# Minibinder design against a PC4 family protein

The target was a protein of the transcriptional coactivator p15/PC4 family from Burkholderiaceae, or possibly one domain of it. Its binding site combined the largely hydrophobic face of a helix with neighbouring strands.

Target sequence: MRANAQTRPQETSTERPVFEVQKSSTQRIRVAHKSYRGRHYVDVRLMVVDRAGEFVPTVQGISIRPELLSAVIQGLMLAAREIGGGLHA

Starting minibinder, 83 residues: MREIIREMVREFKRSSDPAESYRRFYRYLERLREEGGADDDLVETALILLDIYFLLFEDVDDEALVRRALLAIASAIEELFSQ

Here is the predicted structure of the unmutated complex.
Amino acid sequence: MRANAQTRPQETSTERPVFEVQKSSTQRIRVAHKSYRGRHYVDVRLMVVDRAGEFVPTVQGISIRPELLSAVIQGLMLAAREIGGGLHA
Amino acid sequence: MREIIREMVREFKRSSDPAESYRRFYRYLERLREEGGADDDLVETALILLDIYFLLFEDVDDEALVRRALLAIASAIEELFSQ
């Protein structure tokens, strides 16, 4: 289990959003470039609206090592074919 | 290990309980990751794919779509292990 809280980004992490898709009125899926302790990741994460109306990151997400991106993308494309046109980009 | 993955995916496709099948498959993959081996990157890729499925479909009310998406991810994982 990850010990990271929803608001752990203050420690050397930098994030540059690339893409978002709306999952519901209160939830978005964010894809971002993330740098943490000198390493680069592609982060895919659930964002939820807070009481101020801002979307903030949650603990539900994955940081993907760049060398795995090709395989992860291939897997998602294979699955999208099975569903009949894909998941939302 | 490939034959075991194929067997797990076959069982997954037969299941009428997607949540239980997901948990069993996920835990099996976690065990493989802890044991280590030549396919560690593929096992991690499979776990990532299951995590993304969960992010996208956890709260979706359409049971037919959720089942179809789960089967699609399982089939994608099987295909990756066949290469």

Binder helix 3 lay across the target's helix and strands, while binder helix 4 followed the target helix from Q74 to I83. Each variant was compared with its parent, the best design at that point. All structures and outcomes were computed, and none was confirmed by experiment.

## 1. L55F

L55, in binder helix 3, rested against target V44, Q60, G61 and I62, with a backbone hydrogen bond to K23. With L55F on the binder, predicted binding was far down against the parent. F55 kept the hydrogen bond and reached target I29 but lost I62. A rigid ring probably fitted these strands less well than leucine.

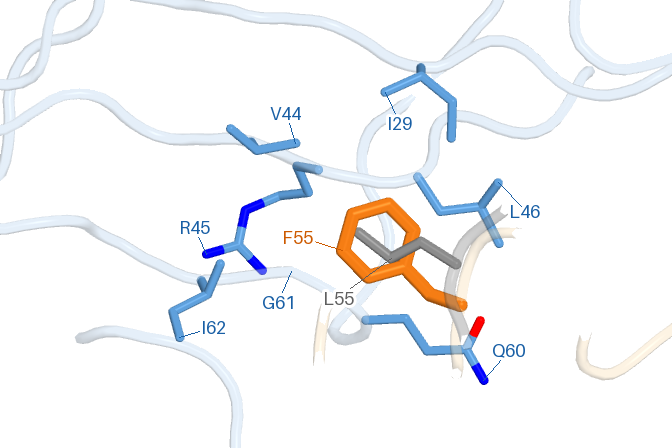
L55F, with the old side chain in gray, the new one in orange and target residues, including I29, V44 and I62, in blue. Here and below, any dashes link polar atoms that lie close in one sampled model; the text goes by what most predictions agree on, which may be fewer bonds.

## 2. L71I

L71, in binder helix 4, had no lasting contact with the target. In the model, the L71I variant seemed to bind more strongly than the parent, and it was carried forward. I71 made no stable contact either, and binder I73 loosened from target A79, so the contacts did not explain the gain.

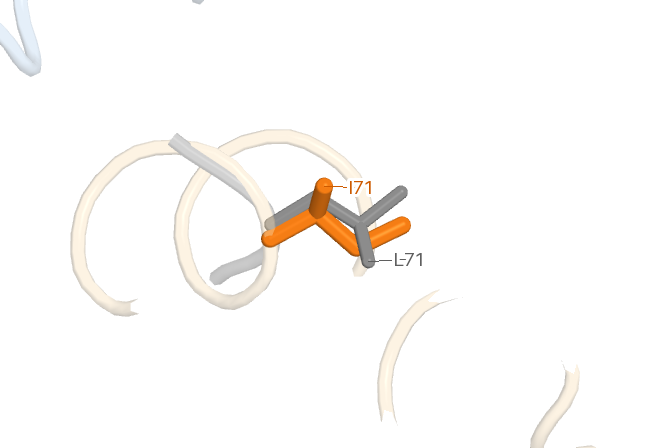
L71I, with no target residue near enough to draw.

## 3. I73L

I73, in binder helix 4, only grazed target L76 and A79. Next to the parent, the I73L variant was predicted to bind worse. L73 brushed A79 alone. Moving the side chain's branch point may have disturbed local packing, although such faint contacts were thin evidence.

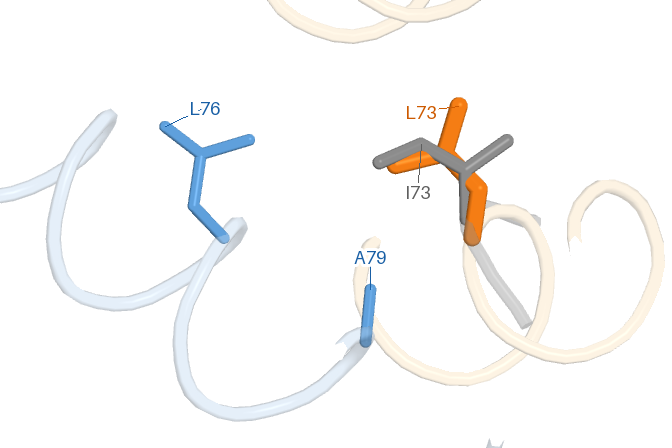
I73L beside target L76 and A79.

## 4. L49N

L49, in binder helix 3, sat against V72, G75 and L76 of the target helix. The L49N change hurt predicted binding badly. The model could not place the variant reliably. Asparagine is shorter and polar, and its amide would probably lack hydrogen-bond partners on this nonpolar patch.

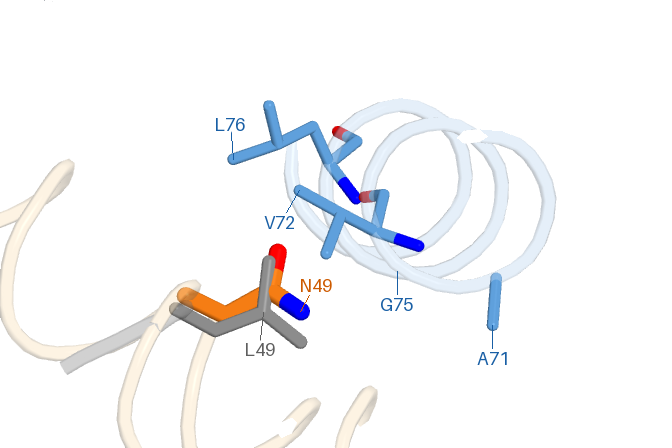
L49N with target A71, V72, G75 and L76.

## 5. I48L

I48, in binder helix 3, bridged target strand residues I62 and I64 and helix residue V72. I48L weakened predicted binding. L48 held I62 and V72 but lost I64, while binder I73 and L80 gained contacts with target A79 and L78, respectively. Isoleucine's shape apparently suited the junction of strand and helix better.

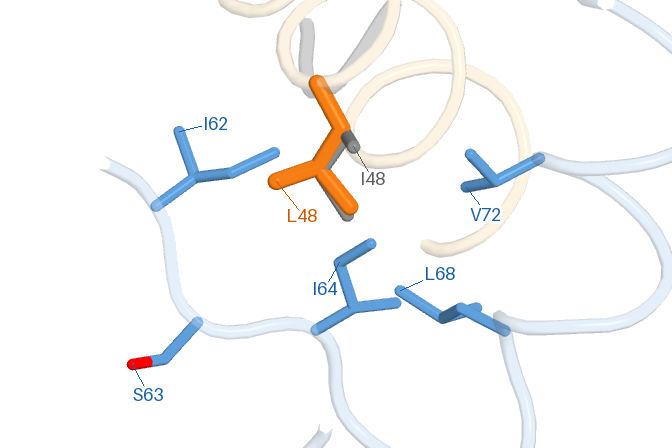
I48L among target I62, I64, L68 and V72.

## 6. R2L

R2, in binder helix 1, made no consistent target contact. With R2L on the binder, computed binding was up, and this variant became the parent. L2 also stayed off the interface, but binder I73 regained its contact with target A79. Any benefit was probably indirect, perhaps acting through the binder's own fold.

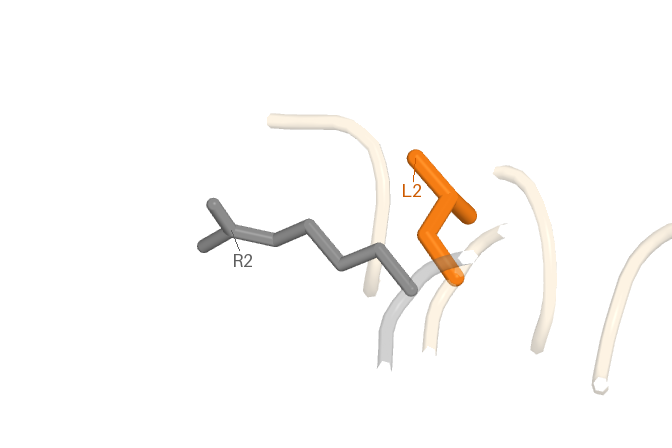
R2L, with no target residue close enough to show.

## 7. L55M

In this parent, binder L55 touched target I29, V44, R45, L46 and Q60 and retained its backbone bond to K23. The modelled L55M variant seemed to bind less strongly than the parent. M55 kept most contacts, exchanging Q60 for G61. Flexible methionine may have filled the space a little less snugly in this design.

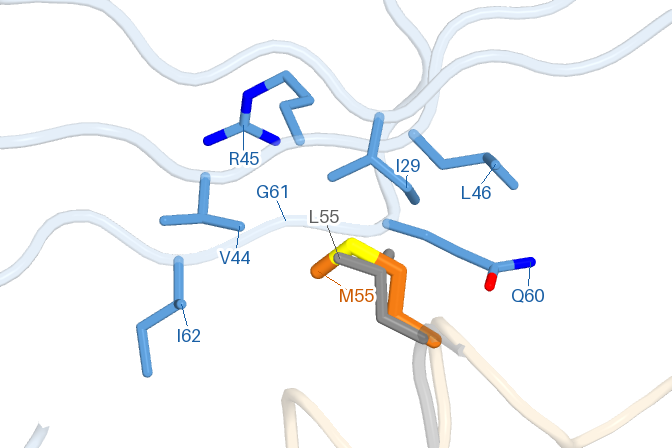
L55M with target I29, V44, R45, L46, Q60 and G61.

## 8. L55Q

Binder L55 lay on a strand surface that included hydrophobic target residues I29, V44 and L46. Next to the parent, the L55Q variant was predicted to bind far worse. No dependable bound structure emerged. Glutamine resembles methionine in size, so its polarity was the likely cause of the larger loss.

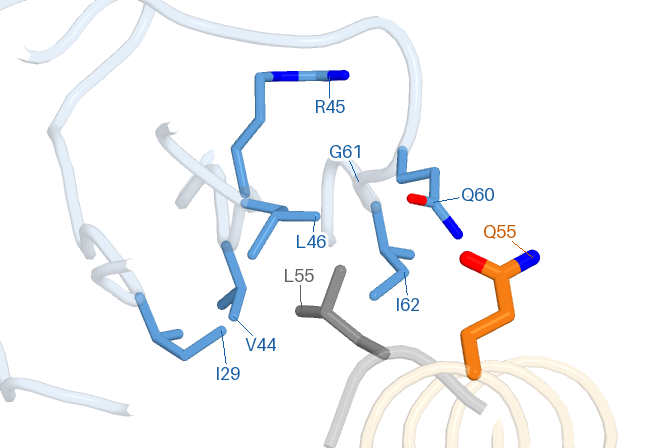
L55Q laid onto the parent's pose, near target I29, V44, L46 and Q60.

## 9. F57L

F57, in binder helix 3, did not engage the target consistently. The F57L change hurt computed binding severely. L57 made no stable contact either, but the interface shifted around it. Binder Y53 gained target L76 and A79, and binder E58 formed a backbone hydrogen bond to target K23. Meanwhile, binder L56 lost target I29, and binder D59 lost its salt bridge to target K23 and hydrogen bond to Q27. The ring may have held the end of helix 3 in position.

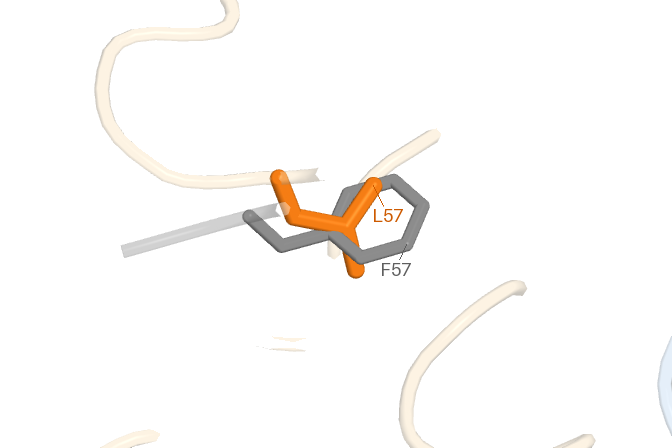
F57L, with no target residue within drawing range.

## 10. A76L

A76, in binder helix 4, nestled against target G75, L78 and A79. A76L greatly weakened predicted binding. The variant's placement became uncertain. Small residues such as glycine and alanine let helices approach closely, and leucine probably wedged them apart.

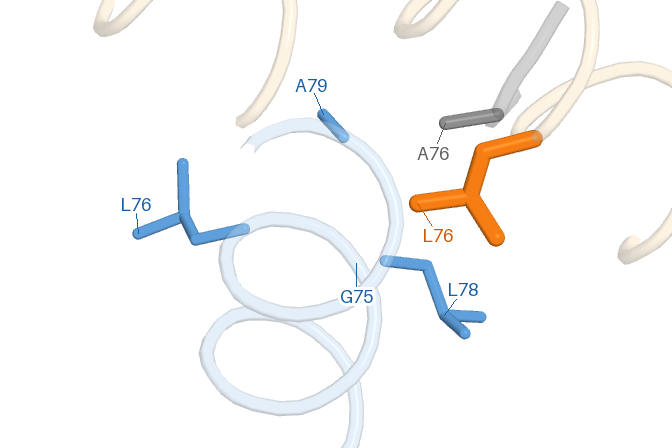
A76L facing target G75, L76, L78 and A79.

## 11. T45K

T45, in binder helix 3, touched target A71 and V72. With T45K on the binder, predicted binding was far down against the parent. The model found no convincing complex. A long, charged lysine was probably hard to accommodate against this close, nonpolar surface.

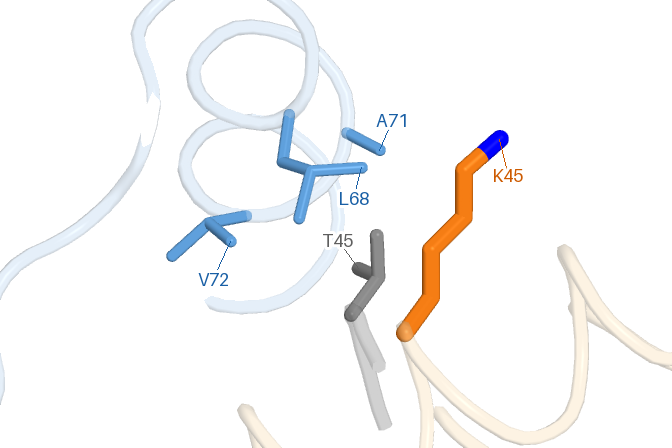
T45K near target L68, A71 and V72.

## 12. L55Y

Binder L55 still contacted target I29, V44, R45, L46 and Q60. In the prediction, the L55Y variant seemed to bind much less strongly than the parent. It had no well-defined position on the target. Together with L55F, this suggested that aromatic rings were too bulky or rigid here.

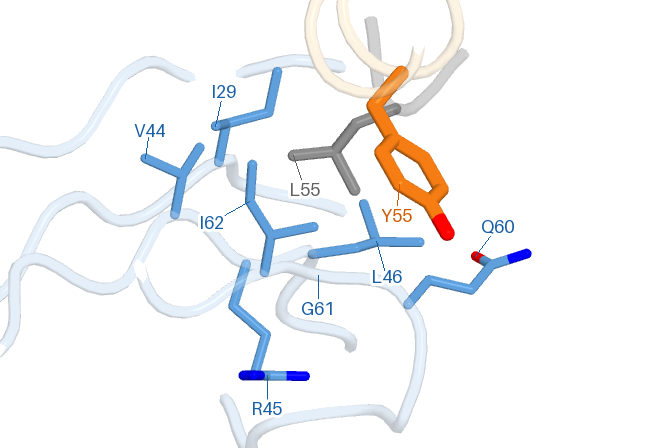
L55Y with target I29, V44, L46, Q60 and I62.

## 13. L80K

L80, in binder helix 4, leaned on target Q74. Next to the parent, the L80K variant was expected to bind far worse. K80 touched target A71 and hydrogen-bonded to Q74, while binder L56 lost target I29. The new bond may not have repaid the cost of bringing a charge against the target helix.

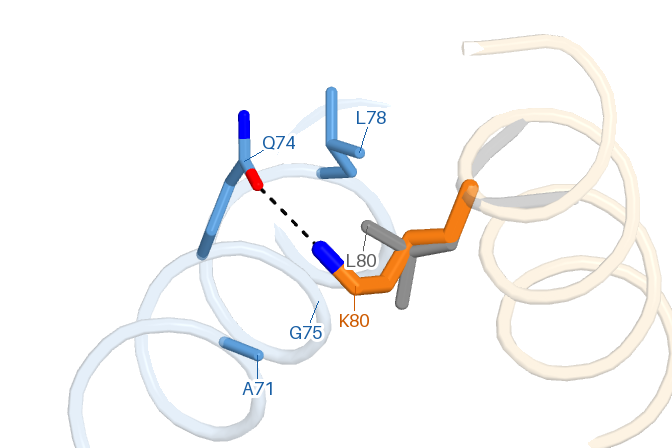
L80K beside target A71, Q74, G75 and L78.

## 14. R68K

R68, in binder helix 4, hydrogen-bonded to the backbone of target I83. The R68K change was about neutral for predicted binding, and the parent was retained. K68 rested against I83 instead of bonding to it, suggesting that either long, basic side chain could serve at this edge.

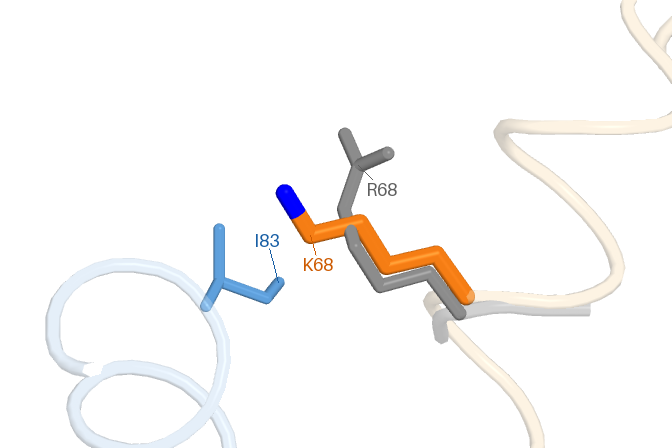
R68K next to target I83.

## 15. D41W

D41, in binder helix 3, formed a salt bridge with target R65 and touched L68. D41W sharply weakened computed binding. W41 kept the L68 contact but not the salt bridge. Farther away, binder L55 lost target R45, and binder D59 lost its hydrogen bond to target Q27. The charge pair probably helped to align helix 3, although tryptophan's bulk may also have mattered.

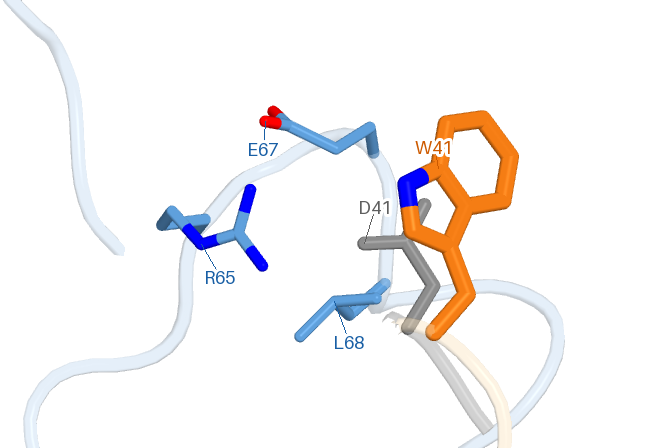
D41W with target R65, E67 and L68.

## 16. E58G

E58, in the binder loop after helix 3, made only glancing contact with target Q60. With E58G on the binder, predicted binding was up, and the mutation was kept. G58 had no persistent target contact, so no new interaction accounted for the gain. Glycine may have eased the turn between the helices.

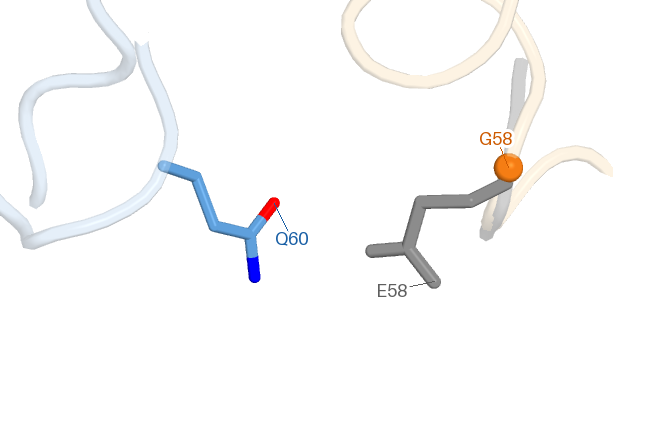
E58G near target Q60.

## 17. L55Y

With G58 now nearby, binder L55 still met target I29, V44, R45, L46 and Q60. The modelled L55Y variant seemed to bind much less strongly than the new parent. Again it could not be placed with confidence, suggesting that the altered loop had made no room for a ring.

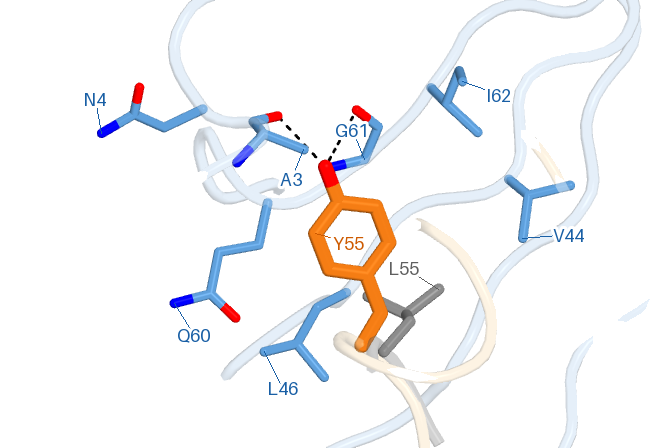
L55Y with target A3, N4, V44, L46 and Q60.

## 18. L55M

In the same G58 parent, binder L55 had those strand contacts and its backbone bond to target K23. Next to the parent, the L55M variant was predicted to bind about equally well, and it was not adopted. M55 exchanged target Q60 for G61 just as in variant 7, so the contacts did not explain the different outcome. Methionine appeared to be a near fit whose cost depended on the surrounding sequence.

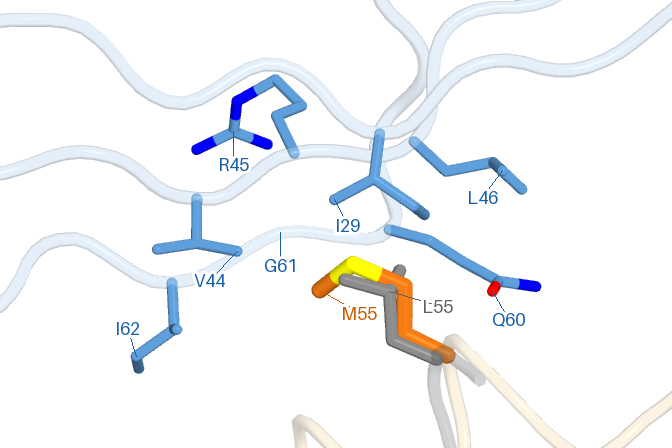
L55M against target I29, V44, L46, Q60 and G61.

## 19. L49W

Binder L49 covered V72, G75 and L76 on the target helix. The L49W change hurt predicted binding greatly. No trustworthy binding arrangement was found. Tryptophan was probably too large, which, alongside L49N, suggested that both size and hydrophobicity mattered here.

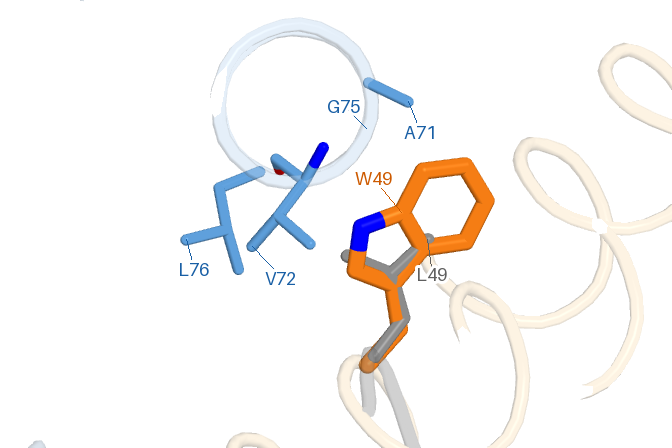
L49W facing target A71, V72, G75 and L76.

## The final design

The best design was variant 16, carrying R2L, E58G and L71I. It had a confidently modelled interface and was predicted to bind far better than the starting design.

Final sequence: MLEIIREMVREFKRSSDPAESYRRFYRYLERLREEGGADDDLVETALILLDIYFLLFGDVDDEALVRRALIAIASAIEELFSQ

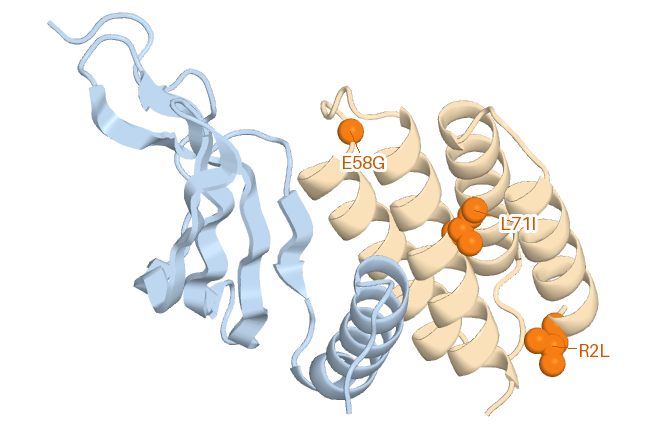
The final complex, with the target in pale blue, the binder in pale orange and side chains that differ from the start as orange spheres.

## What the predictions favored

The predictions favored medium-sized aliphatic side chains along binder helix 3: isoleucine at 48 between the target's strand and helix, leucine at 49 on the helix, and leucine at 55 on the strands, where methionine was the closest substitute. Compact binder residues T45 and A76 suited the close approach to the target helix, and leucine was preferred to lysine at 80.

Around this core, the favored design paired binder D41 with target R65, and binder D59 with target K23 and Q27, although D59 was never mutated. Binder position 68 accepted arginine or lysine. Residues without firm target contacts also mattered: F57 was worth keeping, and all the retained mutations fell at such positions.

The binder changes to avoid, according to the predictions, were aromatic or polar residues at 49 and 55, bulk at 76, lysine at 45 or 80, leucine at 48, 57 or 73, and tryptophan in place of the salt-bridging D41.